# Side-chain substitutions in a minibinder against a MarR-family regulator

The target was a MarR-family transcriptional regulator from *Desulfovibrio vulgaris*, possibly represented here by a single domain. The site was largely helical, running along the target's N-terminal helix and across neighbouring helices and loops. The binder was a 75-residue helical protein.

Target sequence: MITDRLSQAIVALHERLLSWEHDVAREKGLTVPQTHTLGCLAMHGPLPMKQLASYMGTTTGTVTVLIDRLEAKGFVERHPNERDKRSTLVSLTALGQDLYEGHARRHREMTARLMAPLAPDQRAALLDYLETITRPV

Starting binder: ESDAALRILLRQLRRLERRAEEADDDDLADVKYEIRGQLRFISFVLRFYEAEGVNTEIFKKLKKAYKEAKKKYGL

Co-folded model of the target and the binder:
Amino acid sequence: MITDRLSQAIVALHERLLSWEHDVAREKGLTVPQTHTLGCLAMHGPLPMKQLASYMGTTTGTVTVLIDRLEAKGFVERHPNERDKRSTLVSLTALGQDLYEGHARRHREMTARLMAPLAPDQRAALLDYLETITRPV
Amino acid sequence: ESDAALRILLRQLRRLERRAEEADDDDLADVKYEIRGQLRFISFVLRFYEAEGVNTEIFKKLKKAYKEAKKKYGL
Repeated sequence: MITDRLSQAIVALHERLLSWEHDVAREKGLTVPQTHTLGCLAMHGPLPMKQLASYMGTTTGTVTVLIDRLEAKGFVERHPNERDKRSTLVSLTALGQDLYEGHARRHREMTARLMAPLAPDQRAALLDYLETITRPV
Repeated sequence: ESDAALRILLRQLRRLERRAEEADDDDLADVKYEIRGQLRFISFVLRFYEAEGVNTEIFKKLKKAYKEAKKKYGL
């Protein structure tokens, strides 16, 4: 009974977060996968294609298409990998960094709106619970 | 009923699969990425229900759909 209610709440939250992500991405003329790519590069810095695909949980073929599209828009760029000539590094351009920062601000605004019904101590407790259940097993 | 979440997830996965069948090459990369993310979430939910001993018809349907999609779109 409580298990089913928790599962329904988790699925509903997931659906709401996905809908918000799509809305924010659309405002910037991006798809959700493109925003996740920018975020990954913002967090980790320049990455080889294979490592970027690994962080994103997808294939190199998928990432290549995403990067081609972002590069055509001027948001990312490829560099020679001086350490491994067989690979290419991908990094954000200044324009890509600025776009990601605007997206991240909108995401923080949505998080704040989602948390608004909770008191500060309830938000702290929720963070602890979420960190606990998302820790790798 | 206790399986409402599982029915929602099955519908969402099937919707994504239809998008993949209709997508051109550029859109297909986006849809595949989304399918893989949804499969990871479905796996999480399936493990939770399985640990609680759930084995309803909808659970079996979702688990089967998950395995088929993972074979087609997984890493």

All structures and outcomes described here were computed, and none was measured in an experiment. Each trial was built on and compared with the template, the leading design at that point. Target residues are marked as such, and all others belong to the binder.

## The edges of the interface

In trial 1, R40M was predicted to weaken binding. R40, in helix 2, had donated a hydrogen bond to the backbone of target G57, which methionine could not do, and M40 found no lasting partner. Nearby, R36 lost its packing against target T58, and L75 against target T59. The arginine probably helped to hold this loop, and it was retained.

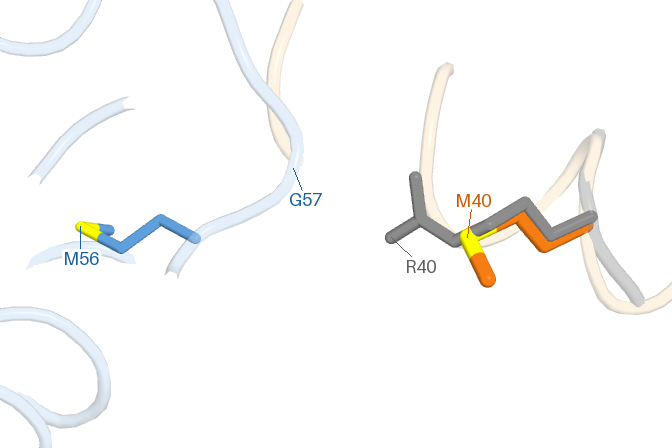
R40M beside target M56 and G57, with the old side chain in gray, the new one in orange and target residues in blue. The close-ups each come from a single predicted structure, whose polar contacts are dashed; only those that persist from model to model count as bonds in the text.

D3H, in trial 2, gave a better predicted binder. In the N-terminal loop, D3 had only grazed target D4, whereas H3 formed a hydrogen bond to it. Replacing a like charge with a hydrogen-bond donor plausibly suited this acidic spot. F48 also gained contact with target I10, and E52 a hydrogen bond to target T3. This design became the template.

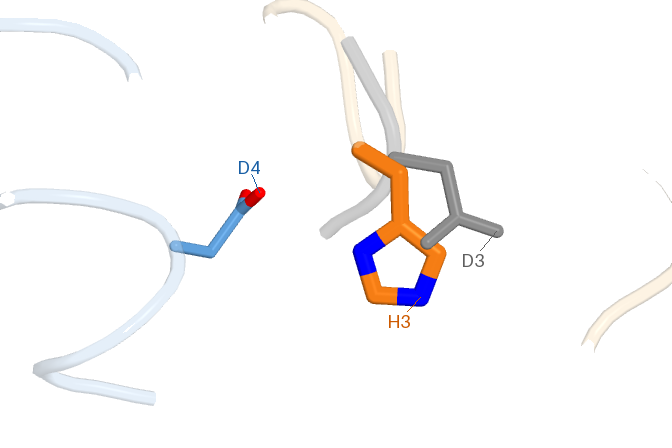
D3H beside target D4.

## Helix 2 and the target's N-terminal helix

Trial 3 combined E34I/Y49R/E52G, and the modelled interaction became much weaker. R49 made a salt bridge to target D4 and a hydrogen bond to target S7, and I34 lay against target P33. However, G52 gave up the glutamate's hold on target T3, while I8 and F48 lost contact with target V11 and I10. The new interactions apparently did not offset these losses, though no single substitution could be blamed.

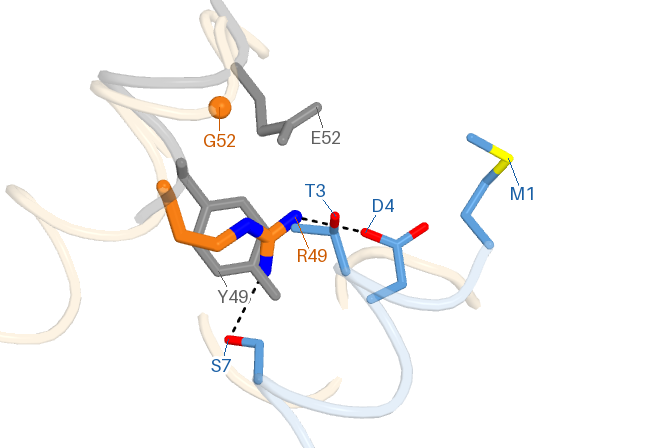
Y49R and E52G with target M1, T3, D4 and S7.

K32A/E34W/F41A made a far poorer predicted binder in trial 4. The binder could not be placed reliably, so its new contacts were unknown. In the template, K32 and E34 had only brushed the target, whereas F41 covered target I10, V11 and H14. Losing that ring was a plausible cause, although the bulky tryptophan might also have interfered.

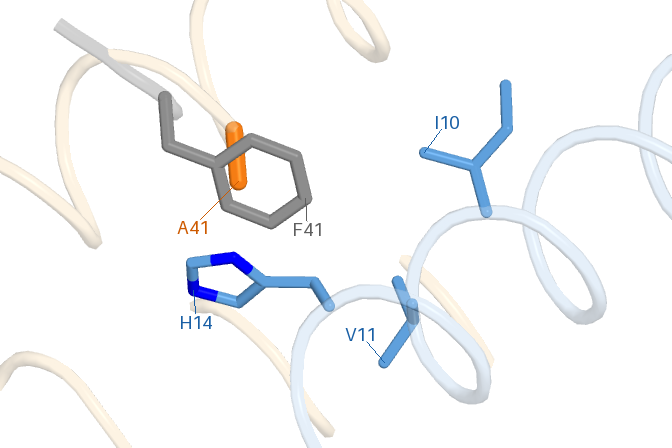
F41A with target I10, V11 and H14.

In trial 5, D26E/F48L/Y49P was predicted to be harmful. E26 kept the backbone hydrogen bond to target R69 and added side-chain contact, while L48 met target S7 instead of I10. P49 lost the tyrosine's hydrogen bond to target D4 and its contact with target S7. Proline, lacking an amide hydrogen, may also have strained helix 2.

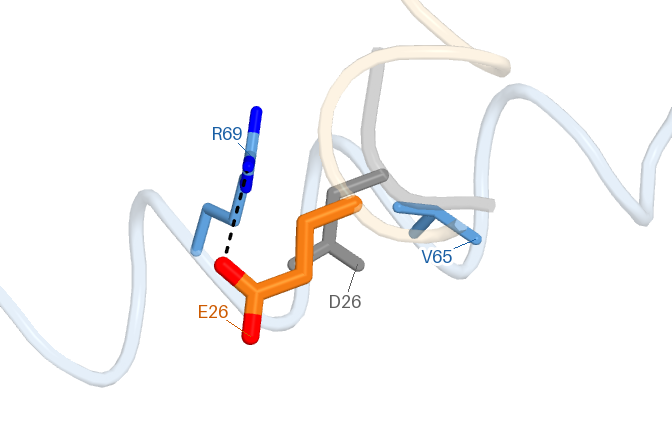
D26E with target V65 and R69.

A5G/F48M/E52D, tested in trial 6, was predicted to be harmless. G5 in helix 1 largely gave up the alanine's contacts with target S7 and Q8. Flexible, nonpolar M48 still reached target I10, and D52 preserved the hydrogen bond to target T3, which may explain the tolerance. With no gain, the template stayed unchanged.

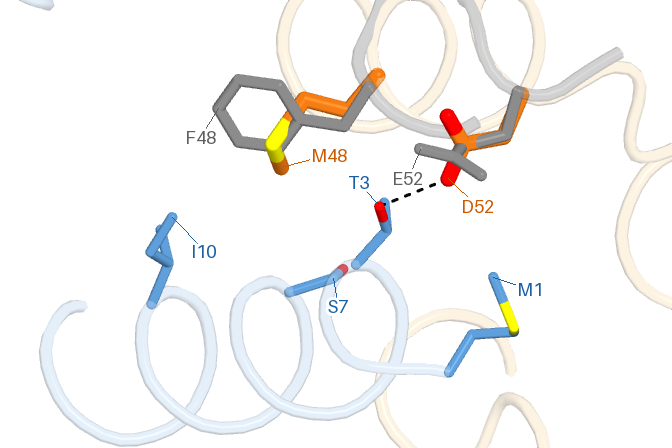
F48M and E52D with target M1, T3, S7 and I10.

The modelled interaction grew weaker with H3D/L46I/F48L in trial 7. Restoring D3 removed the hydrogen bond to target D4, in line with trial 2. L48 again missed target I10, and neither residue at position 46 engaged the target. The reversion alone might have accounted for the decline, leaving the cost of L48 uncertain.

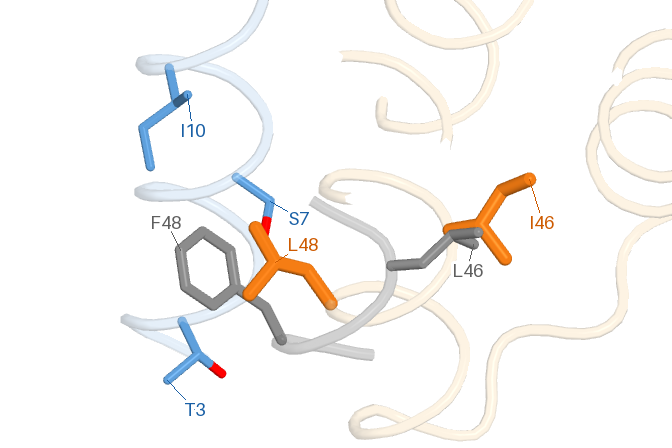
F48L and L46I near target T3, S7 and I10.

Trial 8 introduced A5G/I8T/F41V and yielded a poorer predicted binder. T8 maintained contact with target V11, and G5 again sat loosely, as it had without evident cost in trial 6. The short V41 reached target H14 but no longer I10 or V11. Reduced cover of this hydrophobic patch was the likeliest explanation, and new hydrogen bonds from E34 and Q38 to target histidines did not compensate.

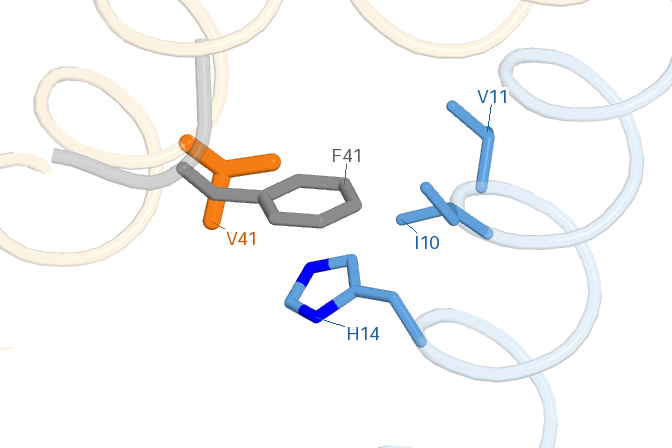
F41V with target I10, V11 and H14.

## Helix 1 and the polar contacts

E1S left predicted binding essentially unchanged in trial 9. Neither side chain at the binder's N-terminus held on to the target, so the charge probably mattered little. The substitution was not kept.

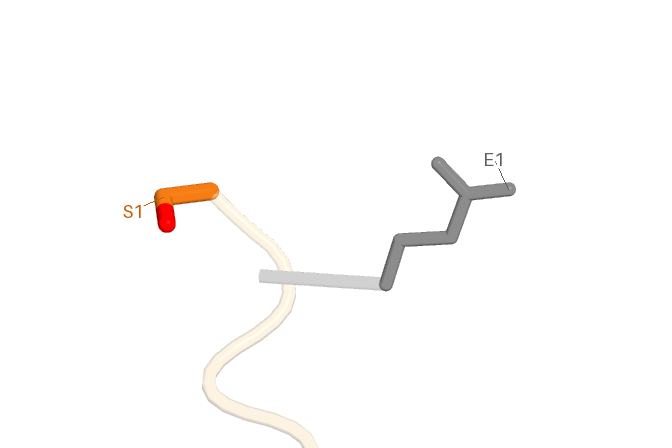
E1S, with the old binder overlaid on the new pose and no target residue near enough to draw.

In trial 10, Q12K/R15K/I58F was predicted to be neutral and was not adopted. K12 replaced the glutamine's hydrogen bond and packing at target E15 with a salt bridge, apparently an even exchange. Positions 15 and 58, in helices 1 and 3, stayed clear of the target.

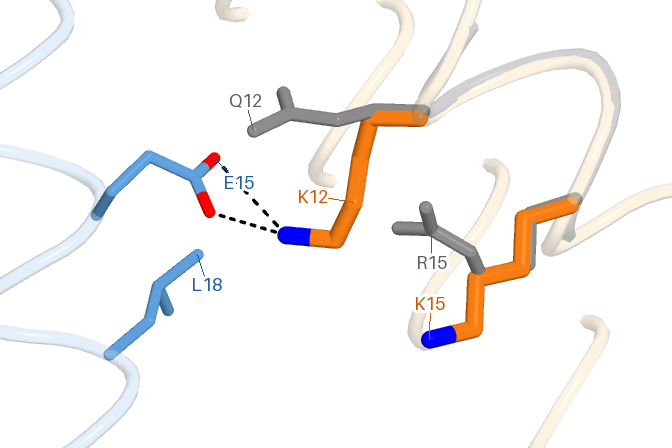
Q12K and R15K near target E15 and L18.

I8K/L16Y/D30E was predicted to strengthen binding in trial 11. K8 preserved the contact with target V11, presumably through its aliphatic stem, and added a salt bridge to target E15. Y16 came just within reach of target L18 and H22. In helix 2, the longer E30 retained the hydrogen bond to target T31 and the salt bridge to target R69, added a hydrogen bond to target Q34, and rested against target L66 instead of P33. D27 also paired with target R69, though A4, A29 and R36 lost some packing. The individual contributions were not separated, and all three substitutions entered the template.

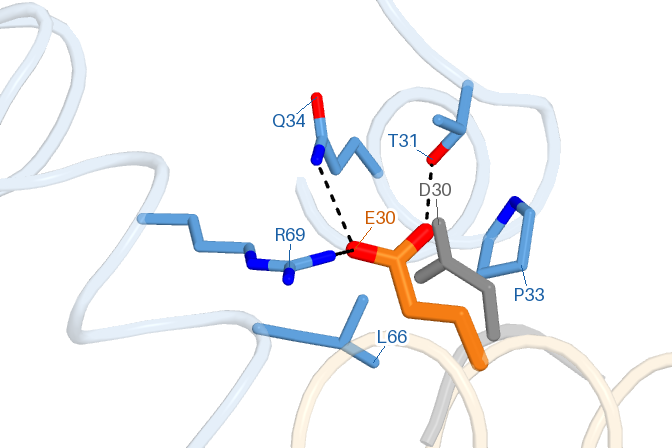
D30E with target T31, P33, Q34, L66 and R69.

Trial 12, D26G/E52D/V54I, made little difference to the modelled interaction, and the template was retained. G26 loosened the contact with target V65, suggesting that this contact was dispensable. D52 again bonded to target T3, and loop position 54 remained outside the interface.

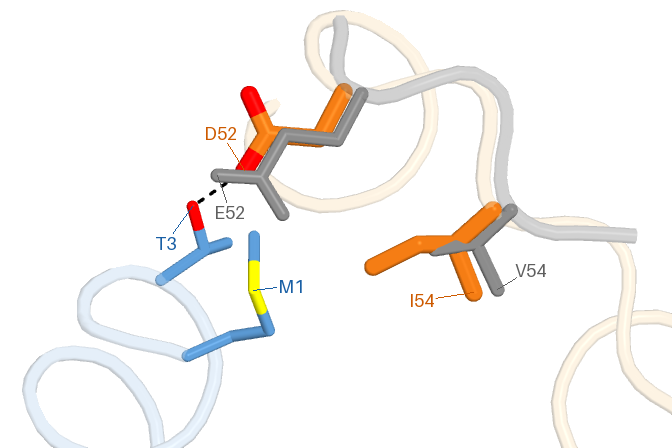
E52D and V54I near target M1 and T3.

## The central patch and the periphery

Y16I/D27E/F41P was predicted to be very harmful in trial 13. I16 lost the tyrosine's marginal contacts, and E27 failed to maintain the salt bridge to target R69. P41, like valine before it, touched target H14 but left I10 and V11, and it may have distorted helix 2. F44 picked up contact with target I10 without rescuing the design. The loss of F41 was again suspected but not isolated.

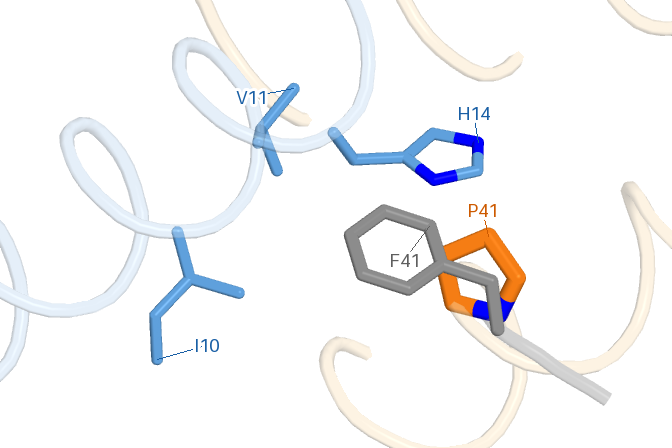
F41P with target I10, V11 and H14.

In trial 14, K72R was predicted to be harmless but brought no benefit. It conserved a positive charge in helix 3, where neither residue engaged the target, and was not carried forward.

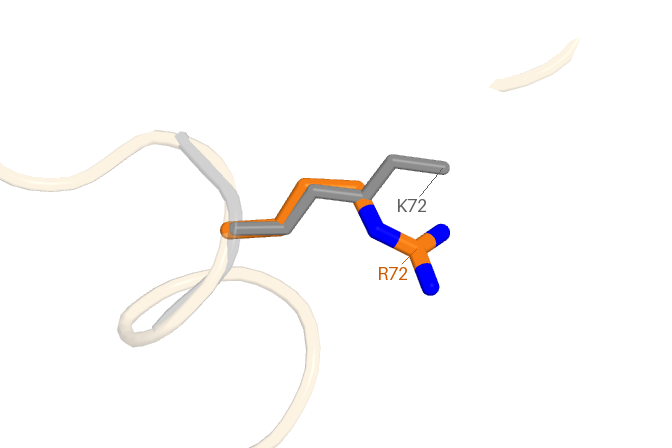
K72R, with no target residue near enough to draw.

Trial 15 repeated E1S on the newer template, with no appreciable change in predicted binding. As before, neither residue formed a persistent contact, and E1 stayed.

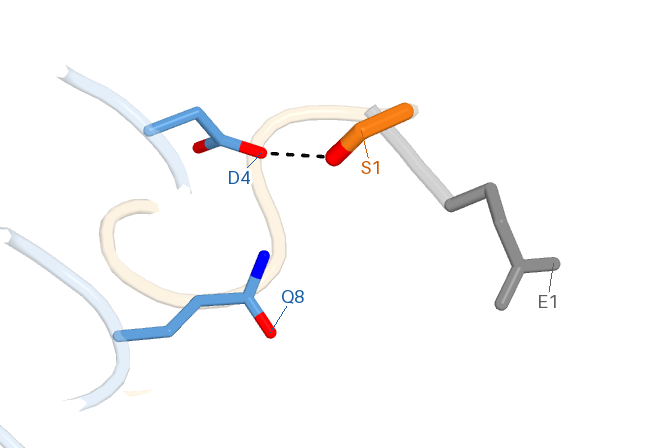
E1S near target D4 and Q8, with the old binder overlaid on the new pose.

E1S/V45I/E52D gave an equivalent predicted binder in trial 16 and was not adopted. S1 skimmed target D4 and Q8, and D52 held target T3. I45 settled against target I10 and V11, where valine had made only glancing contact. The contacts did not explain why this added packing brought no gain.

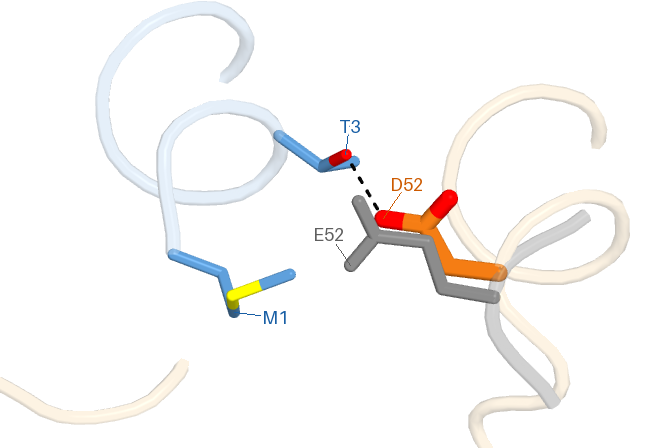
E52D with target M1 and T3.

## What the predictions favored

The best design was that of trial 11, carrying D3H/I8K/L16Y/D30E. It was a far better predicted binder than the starting design, with a confidently modelled interface.

Final binder: ESHAALRKLLRQLRRYERRAEEADDDDLAEVKYEIRGQLRFISFVLRFYEAEGVNTEIFKKLKKAYKEAKKKYGL

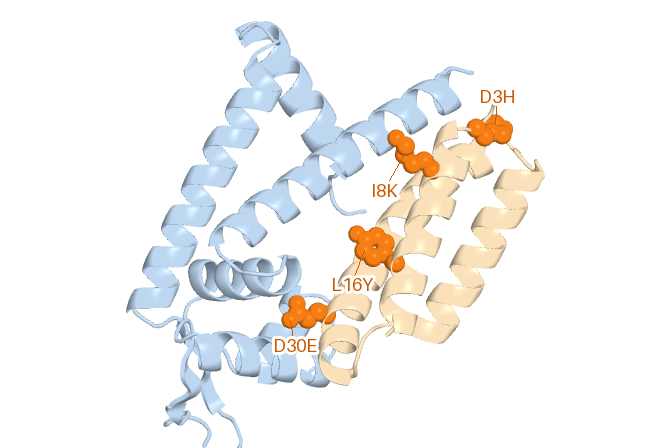
The final complex, with the target in pale blue, the binder in pale orange and side chains that differ from the start as orange spheres.

The predictions favored a large hydrophobic ring at position 41, covering target I10, V11 and H14. Every design lacking it fared worse, although each carried other substitutions. Phenylalanine or methionine at position 48 also reached target I10. Y33 lay against target P33, H36, M56 and T58 and bonded to H36, but was never varied.

Around these residues, the predictions favored complementary polar groups: H3 and Y49 toward target D4, either acid at position 52 toward target T3, K8 and a donor at position 12 toward target E15, and D27 and E30 toward target R69. Arginine was preferred to methionine at position 40, although its bond to target G57 was not among the final contacts. Poorer predicted binding accompanied an acid at position 3, small side chains at 41, leucine at 48, and proline or a glycine at 52 within helix 2, with only the first of these examined on its own.